Substitutions in a helical minibinder against the ribonuclease VapC

The target was VapC from an Acidobacteriota bacterium, a member of a ribonuclease family known from toxin–antitoxin systems. The site was a largely helical surface where a hydrophobic patch lay among polar side chains, beside an arginine-rich loop.

Target sequence: MFPGIRLQEGASNAVIIVDTSVLSRAFRRRRSGPDESTIQRALQELMASELPLGLPGVVLQEILSGIRSERQFEDLREMLLASFTILPATVSDHVEAARLKNTCERQGLNVSGIDCLIAVCAITGNHELLAVDDDFPAIARHAPLKMYQATA

Starting binder, 72 residues: GREELEAALEEYQELLPMKEKEYDIYLKELIARREAGLGDEELDEKFMAAYIKVLSIVATIKILRTEIKLAQ

The predicted pose of the binder on its target:
């Protein structure tokens, strides 16, 4: 994946990938404090912007699978499909996610296979990743993962 | 046609602040109950529904703006 792979086409199709940690904090439950309000505002502003947004297929699955109400499930599904380009994983993405997980573990990082798959989706498509999870900045020290910095 | 798209856009643009106000009310109540150590599943559900509605309107406005541009 990293050595000998050319990323020539990603720039014209590059998106900002929104991770499960952002969506979950925005939708499911609020903890106390202003951080959650900041996340919700950033997400709303990002969705109102001209910036292209994407969701890996696994992120779509994760956020929907916790919804108990069928009405809310359908409403959330419709909104996500209207606002985000869904990014399916390839066989190569799964293999490289496993490789990335092994690399991270050798460096002492305990990261999930799902986070590695999300990271690889971002890397191979030359996308930026918006996340509030500390694991992704740690992964970025060992792989060419670009983190999106919300400035509003 | 374009006139129908513009009318729909205006309707959603008027609706958005009304739904944002509803969301803000539920958010303030949710924060207050959490600071008091009180859980409330019904409030959690109402908050999530209100936020999804706000985001759905935002998404629709963006789609309508794009369709109006393409109609020109």
């Amino acid at each position: 994946m990293f050595p000998g792979i050319r990323l020539q086409e990603g720039a014209s199709n590059a998106v900002i990938i929104v991770d499960t940690s952002v969506l979950s904090r925005a939708f499911r439950r609020r903890r106390s404090g202003p951080d959650e309000s900041t996340i919700q505002r950033a997400l709303q502003e990002l969705m109102a912007s001209e910036l292209p947004l994407g969701l890996p297929g696994v992120v779509l699955q994760e956020i929907l699978s916790g919804i108990r109400s069928e009405r809310q499930f359908e409403d959330l599904r419709e909104m996500l499909l209207a606002s985000f380009t869904i990014l399916p994983a390839t066989v190569s993405d799964h293999v490289e996610a496993a490789r990335l997980k092994n690399t991270c573990e050798r460096q002492g990082l305990n990261v999930s296979g799902i986070d590695c798959l999300i990271a690889v989706c971002a890397i191979t498509g030359n996308h930026e990743l918006l996340a509030v999870d500390d694991d992704f900045p740690a992964i970025a020290r060992h792989a060419p993962l670009k983190m999106y910095q919300a400035t509003a | 046609g374009r006139e129908e798209l513009e009318a729909a856009l205006e309707e959603y643009q008027e609706l958005l602040p009304m739904k944002e106000k509803e969301y803000d009310i539920y958010l303030k109540e949710l924060i207050a109950r959490r600071e008091a150590g009180l859980g409330d599943e019904e409030l959690d559900e109402k908050f999530m529904a209100a936020y999804i509605k706000v985001l759905s309107i935002v998404a629709t406005i963006k789609i309508l703006r794009t369709e109006i541009k393409l109609a020109q």

The binder's second helix laid Met48, Tyr51, Ile52, Leu55 and Val58 across a target surface that included Phe27, Met47, Leu76 and Met79. From its first helix, Glu20 and Tyr23 hydrogen-bonded to target Gln44 and Gln40, respectively. All structures and changes in binding described here were computed, not measured. Each mutant was built on, and compared with, the best binder so far, called the template.

The first mutant, p.Glu10Ala/p.Leu30Ser, replaced two first-helix residues that had no lasting contact with the target. With this pair, predicted affinity rose, and the mutant became the template. Ala10 stayed clear, but Ser30 hydrogen-bonded to target Arg28, and binder Phe47 settled against the same arginine. A small hydroxyl plausibly suited this charged loop better than leucine, though the substitutions were not tested separately.

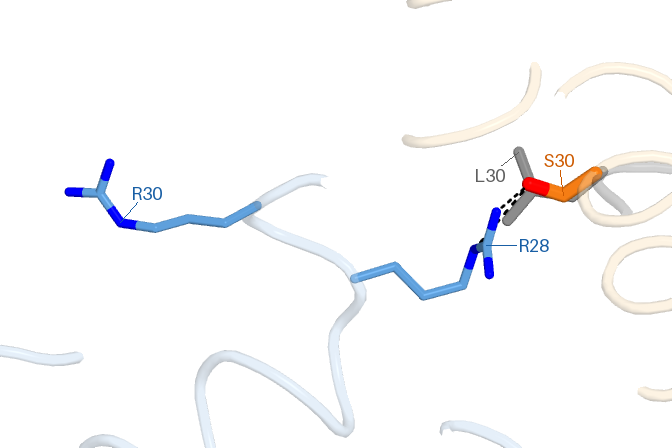
p.Leu30Ser near target Arg28 and Arg30, with the old side chain gray, the new one orange and target residues blue. In every panel, a dashed line is a polar contact in that particular model; the text counts only contacts that most of the models share.

In p.Tyr23Phe/p.Phe47Asn, the tyrosine had by now only grazed target Gln40, while the phenylalanine had rested against target Phe27, Arg28 and Gln40. Relative to the template, the modelled interaction was neither stronger nor weaker. Asn47 found no partner and binder Ser30 lost its hydrogen bond, but Phe23 leaned on target Gln40 and binder Leu27 on target Ser37. Gains and losses may have cancelled.

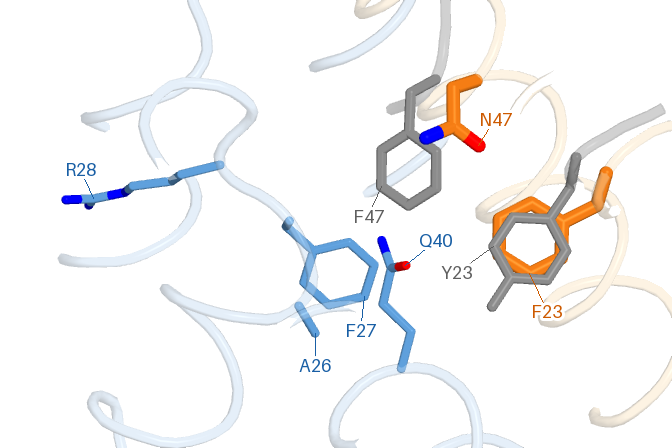
p.Phe47Asn and p.Tyr23Phe with target Ala26, Phe27, Arg28 and Gln40.

Next came p.Ala49Leu/p.Tyr51His, in the second helix. Ala49 had brushed target Gln72; Tyr51 had lain against target Ala26, Phe27 and Gln40, hydrogen-bonding to the Gln40 backbone. The prediction was a severe impairment. No reliable binding arrangement emerged. A shorter histidine might neither fill the tyrosine's place nor reach that backbone, although the added leucine could also have contributed.

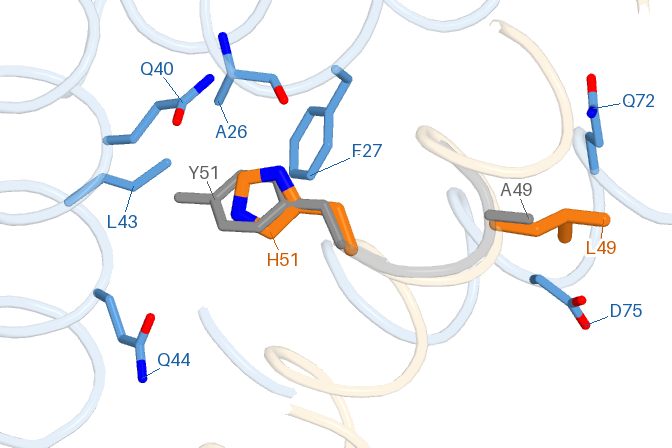
p.Tyr51His and p.Ala49Leu with target Ala26, Phe27, Gln40 and Gln72.

The substitution p.Leu55Tyr altered a central second-helix residue nestled among target Phe27, Gln44, Met47 and Met79. In silico, its affinity was on par with the template's. Tyr55 kept only the methionine contacts, and binder Glu20 and Ser30 lost their hydrogen bonds, while new contacts formed at target Arg29. The ring seemed to be accommodated by rearrangement, without net benefit.

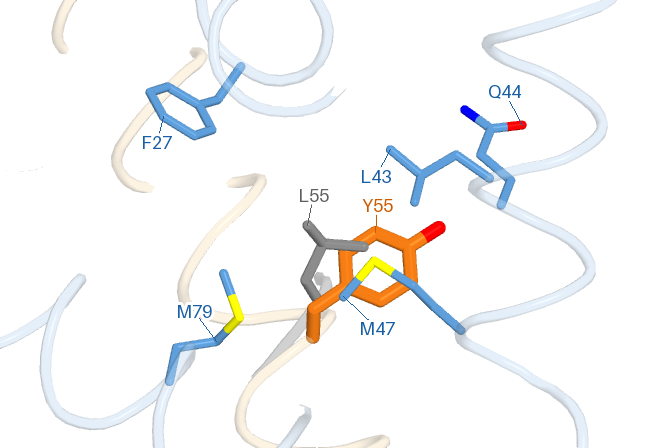
p.Leu55Tyr among target Phe27, Leu43, Gln44, Met47 and Met79.

In p.Glu41Lys/p.Ile52Tyr, both in the second helix, the glutamate had formed a salt bridge with target Arg68 and the isoleucine had fitted against target Gln72, Asp75 and Leu76. The pair was predicted to be highly detrimental. The complex could not be modelled with confidence. Lysine would face a like charge and tyrosine might crowd the target helix; either could have been responsible.

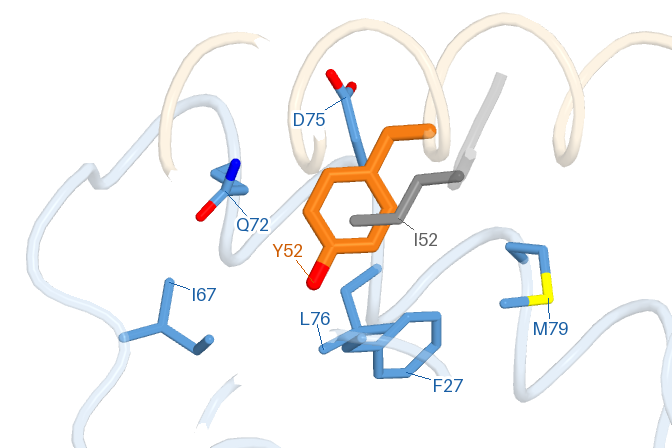
p.Ile52Tyr, superposed on the template's pose, near target Phe27, Gln72, Asp75, Leu76 and Met79.

The mutant p.Glu45Trp changed a second-helix residue that lay just within reach of target Gln72. With it, computed affinity fell sharply. Trp45 made contact with target Ile67 and Gln72, but the binder adopted a different pose. The bulky indole probably gained those contacts at the expense of the wider fit.

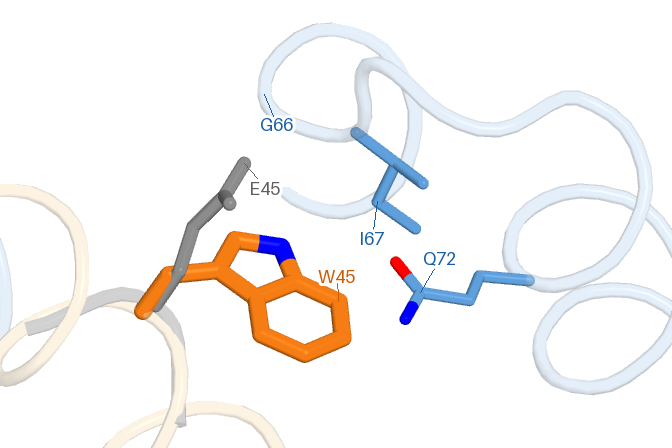
p.Glu45Trp near target Gly66, Ile67 and Gln72, with the template superposed on the mutant's pose.

Back in the first helix, p.Asp24Glu/p.Ser30Ala replaced an aspartate with no regular partner and the serine bonded to target Arg28. The predicted interaction was weaker than the template's. Neither new residue engaged the target, and binder Phe47 shifted from target Arg28 to Arg29. Loss of the serine hydroxyl was the likeliest cause.

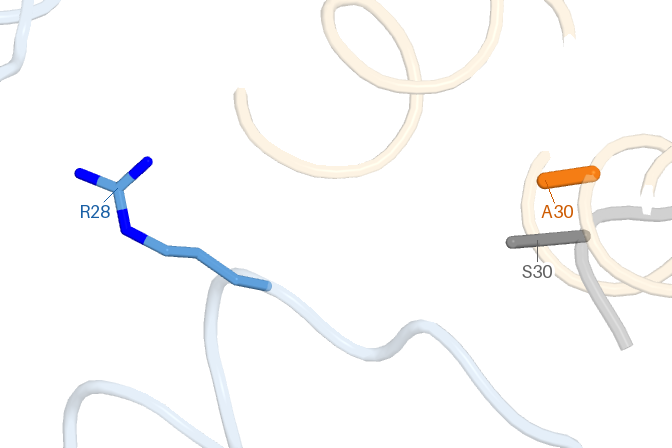
p.Ser30Ala beside target Arg28.

Then p.Asp24Glu was tried alone, lengthening the unpartnered aspartate by one methylene. This was a probable improvement, and it was carried forward, pointing to p.Ser30Ala as the liability in the preceding pair. Glu24 made no persistent contact either, so contacts did not explain the gain. Glutamate does favor helices more than aspartate, and might better reach target Arg41.

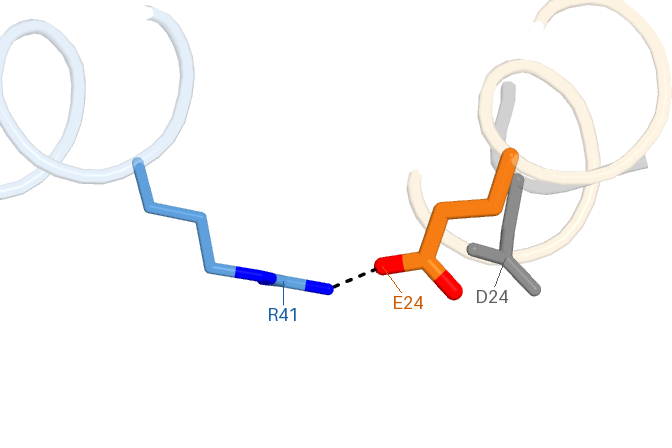
p.Asp24Glu and target Arg41.

The mutant p.Ile31Asn/p.Phe47His changed a residue in each helix: Ile31 had skimmed target Arg28, and Phe47 had sat against target Phe27, Arg28 and Gln40. In silico, affinity improved, making this the new template. Asn31 and His47 both hydrogen-bonded to target Arg29, while His47 and binder Tyr23 bonded to target Gln40. Binder Ser30 let go of target Arg28. This polar network apparently suited the loop better than hydrophobic contact, though neither substitution could be credited alone.

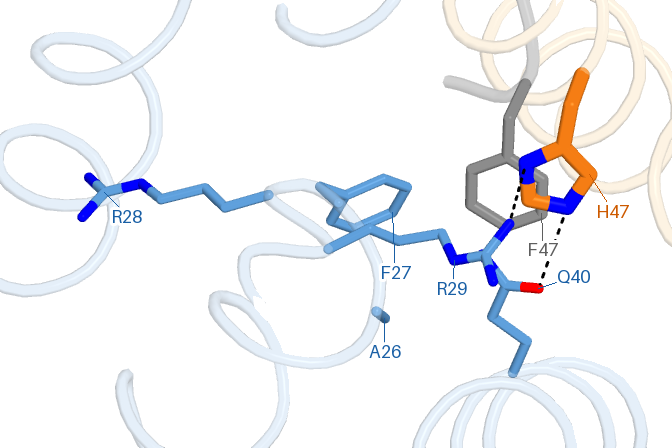
p.Phe47His with target Ala26, Phe27, Arg28, Arg29 and Gln40.

With p.Leu55Phe, attention returned to the leucine enclosed by target Phe27, Gln44, Met47 and Met79. The substitution was predicted to be very damaging to binding. It yielded no trustworthy pose. Size alone could not explain that, since tyrosine had been tolerated; perhaps the newer template had less freedom to rearrange around a ring.

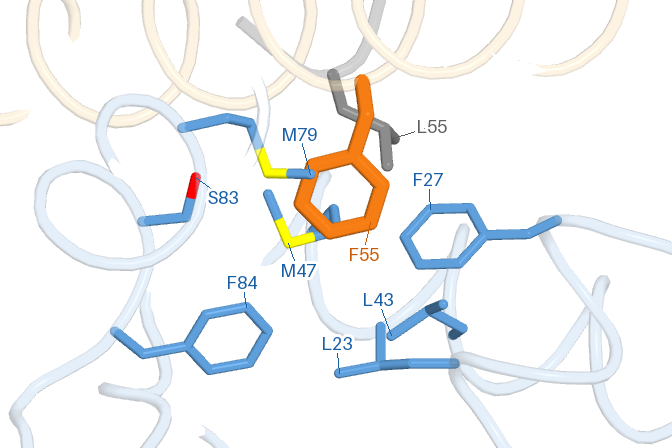
p.Leu55Phe among target Leu23, Phe27, Leu43, Met47, Met79 and Phe84.

In p.Met18Tyr/p.Lys62Arg, the first-helix methionine had been free of the target, whereas the lysine, late in the second helix, had hydrogen-bonded to the backbone of target Met47 and Ser49. Predicted affinity stayed where it was. Tyr18 remained unengaged, and Arg62 kept those bonds while adding the backbone of target Leu51. Either basic side chain seemed adequate for these carbonyls.

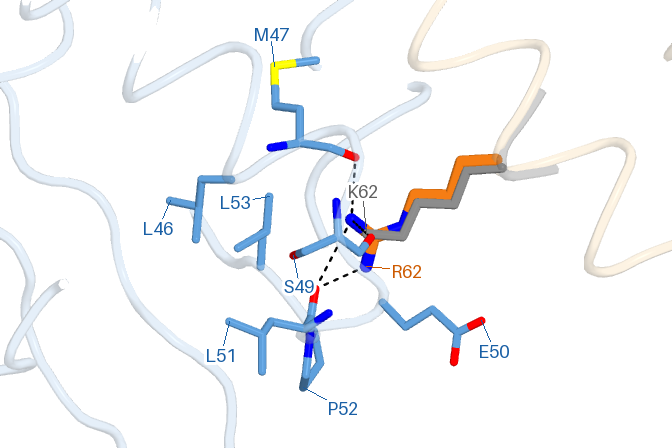
p.Lys62Arg beside target Met47, Ser49 and Leu51.

The mutant p.Leu38Gln/p.Lys62Arg combined the same replacement of the backbone-binding lysine with a change at a loop leucine that had no stable target contact. The modelled interaction was no stronger or weaker than the template's. Gln38 found no partner, and Arg62 again reached target Leu51, suggesting that this extra bond was worth little.

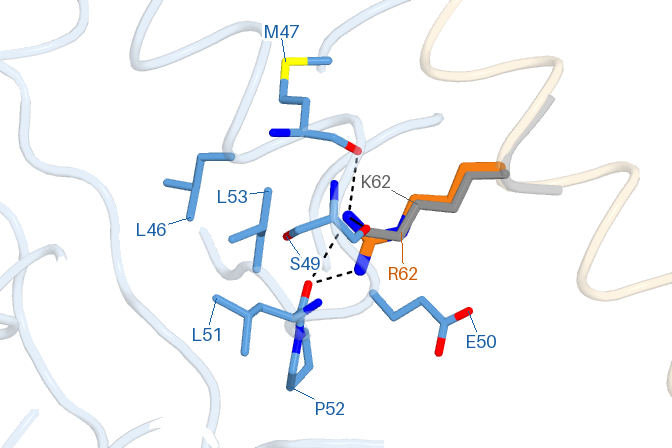
p.Lys62Arg with the target stretch from Leu46 to Leu53.

In p.Tyr23Asp/p.Ile63Leu, the tyrosine had both lain against and hydrogen-bonded to target Gln40, and the second-helix isoleucine had only edged up to target Ala82. The computed result was a large impairment. Neither replacement held a contact. Binder His47 lost target Gln40, binder Val54 lost target Gln44, and a salt bridge that the template made between binder Glu24 and target Arg41 broke. Losing the ring probably loosened its neighbors, though Leu63 was not tested alone.

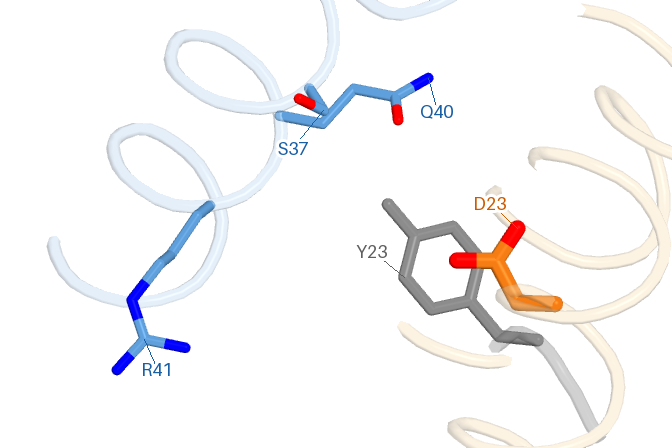
p.Tyr23Asp near target Ser37, Gln40 and Arg41.

The pair p.Glu41Lys/p.Ile63Asn altered two marginal contacts, Glu41 now scarcely reaching target Arg68 and Ile63 just meeting target Ala82. In silico, affinity matched the template's. Lys41 had no partner, and Asn63 hydrogen-bonded to the target Ala82 backbone. Tolerance of the lysine cast suspicion on p.Ile52Tyr in the earlier mutant, although that template had still had a salt bridge at position 41 to lose.

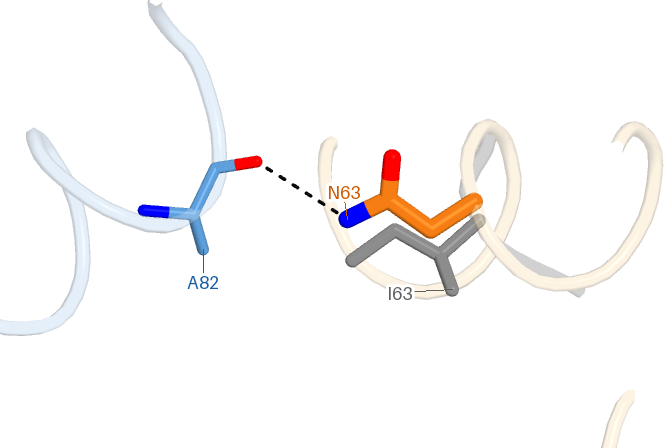
p.Ile63Asn beside target Ala82.

The single substitution p.Tyr23Ala removed the ring and hydroxyl that engaged target Gln40. It was predicted to be detrimental to binding. Ala23 fell short of the target, the Glu24 salt bridge again disappeared, and binder His47 lost its bond to target Arg29. New packing elsewhere did not compensate. Since phenylalanine had been tolerated in an earlier pair, the ring probably mattered more than the hydroxyl.

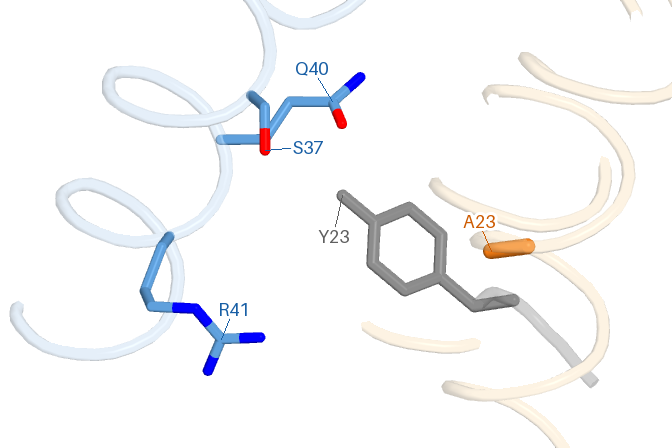
p.Tyr23Ala near target Ser37, Gln40 and Arg41.

In p.Leu27His/p.Tyr51Asp, the first-helix leucine had rested on target Ser37, and the tyrosine had spanned target Ala26, Phe27 and Gln40. With this pair, predicted affinity dropped steeply. His27 made only glancing contacts. Asp51 still touched target Phe27 and bonded to Gln40 but lost Ala26, and binder His47, Val54 and Lys62 all shed contacts. A small carboxylate was probably a poor stand-in for a ring on this hydrophobic patch, though His27 may have shared the blame.

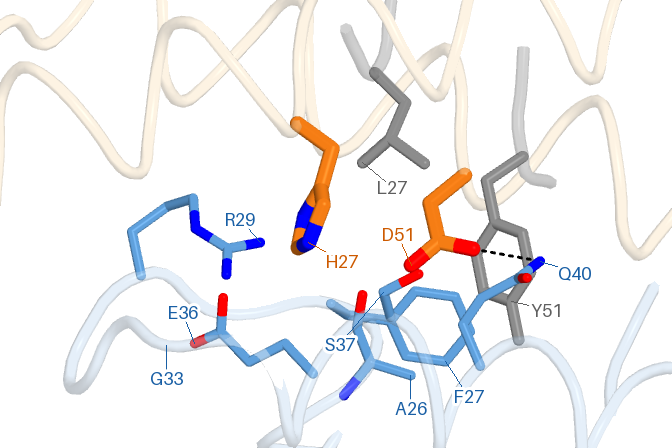
p.Tyr51Asp and p.Leu27His with target Ala26, Phe27, Arg29, Ser37 and Gln40.

The substitution p.Ser56Met lengthened a second-helix residue that had made only slight contact with target Met79. It was a probable wash. Met56 lay across target Glu78, Met79 and Ala82, but ordering a flexible side chain at the rim may have cost as much as it gained.

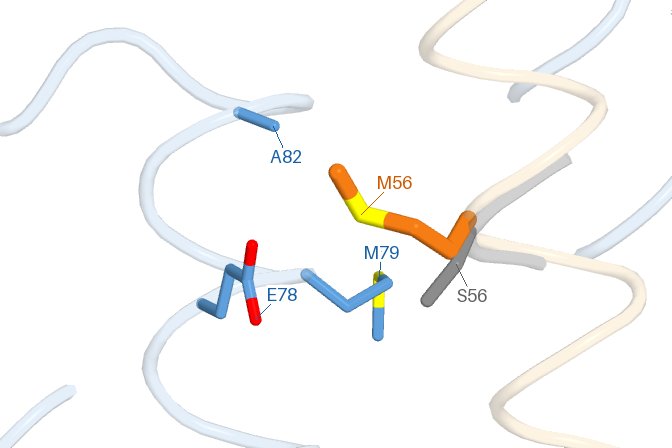
p.Ser56Met with target Glu78, Met79 and Ala82.

The best binder overall was therefore p.Glu10Ala/p.Asp24Glu/p.Leu30Ser/p.Ile31Asn/p.Phe47His. It had a confidently modelled interface and was predicted to bind far better than the starting design.

Final binder: GREELEAALAEYQELLPMKEKEYEIYLKESNARREAGLGDEELDEKHMAAYIKVLSIVATIKILRTEIKLAQ

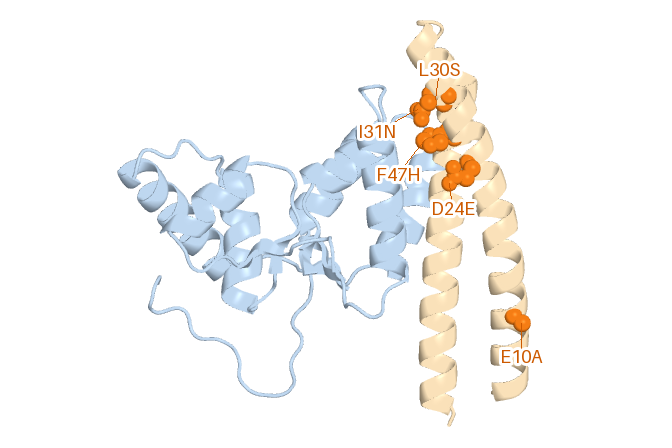
The final complex, with the target pale blue, the binder pale orange and side chains differing from the start as orange spheres.

The predictions favored keeping the binder's hydrophobic center: Tyr51 against target Ala26, Phe27 and Gln40, with aliphatic Met48, Ile52 and Leu55 around target Phe27, Leu76 and Met79. They favored an aromatic ring at binder position 23 against target Gln40, a glutamate at 24 facing target Arg41, and lysine or arginine at 62 for the target backbone. Toward the target's basic loop they preferred uncharged hydrogen-bonding groups, namely Asn31 with His47, and Ser30, whose own bond did not survive in the final model.

What they disfavored was small side chains at binder position 23, tryptophan at 45 and phenylalanine at 55, along with, on the evidence of paired substitutions only, tyrosine at 52 or replacement of Tyr51. Extra rim contacts at 56, 62 and 63 brought no predicted gain.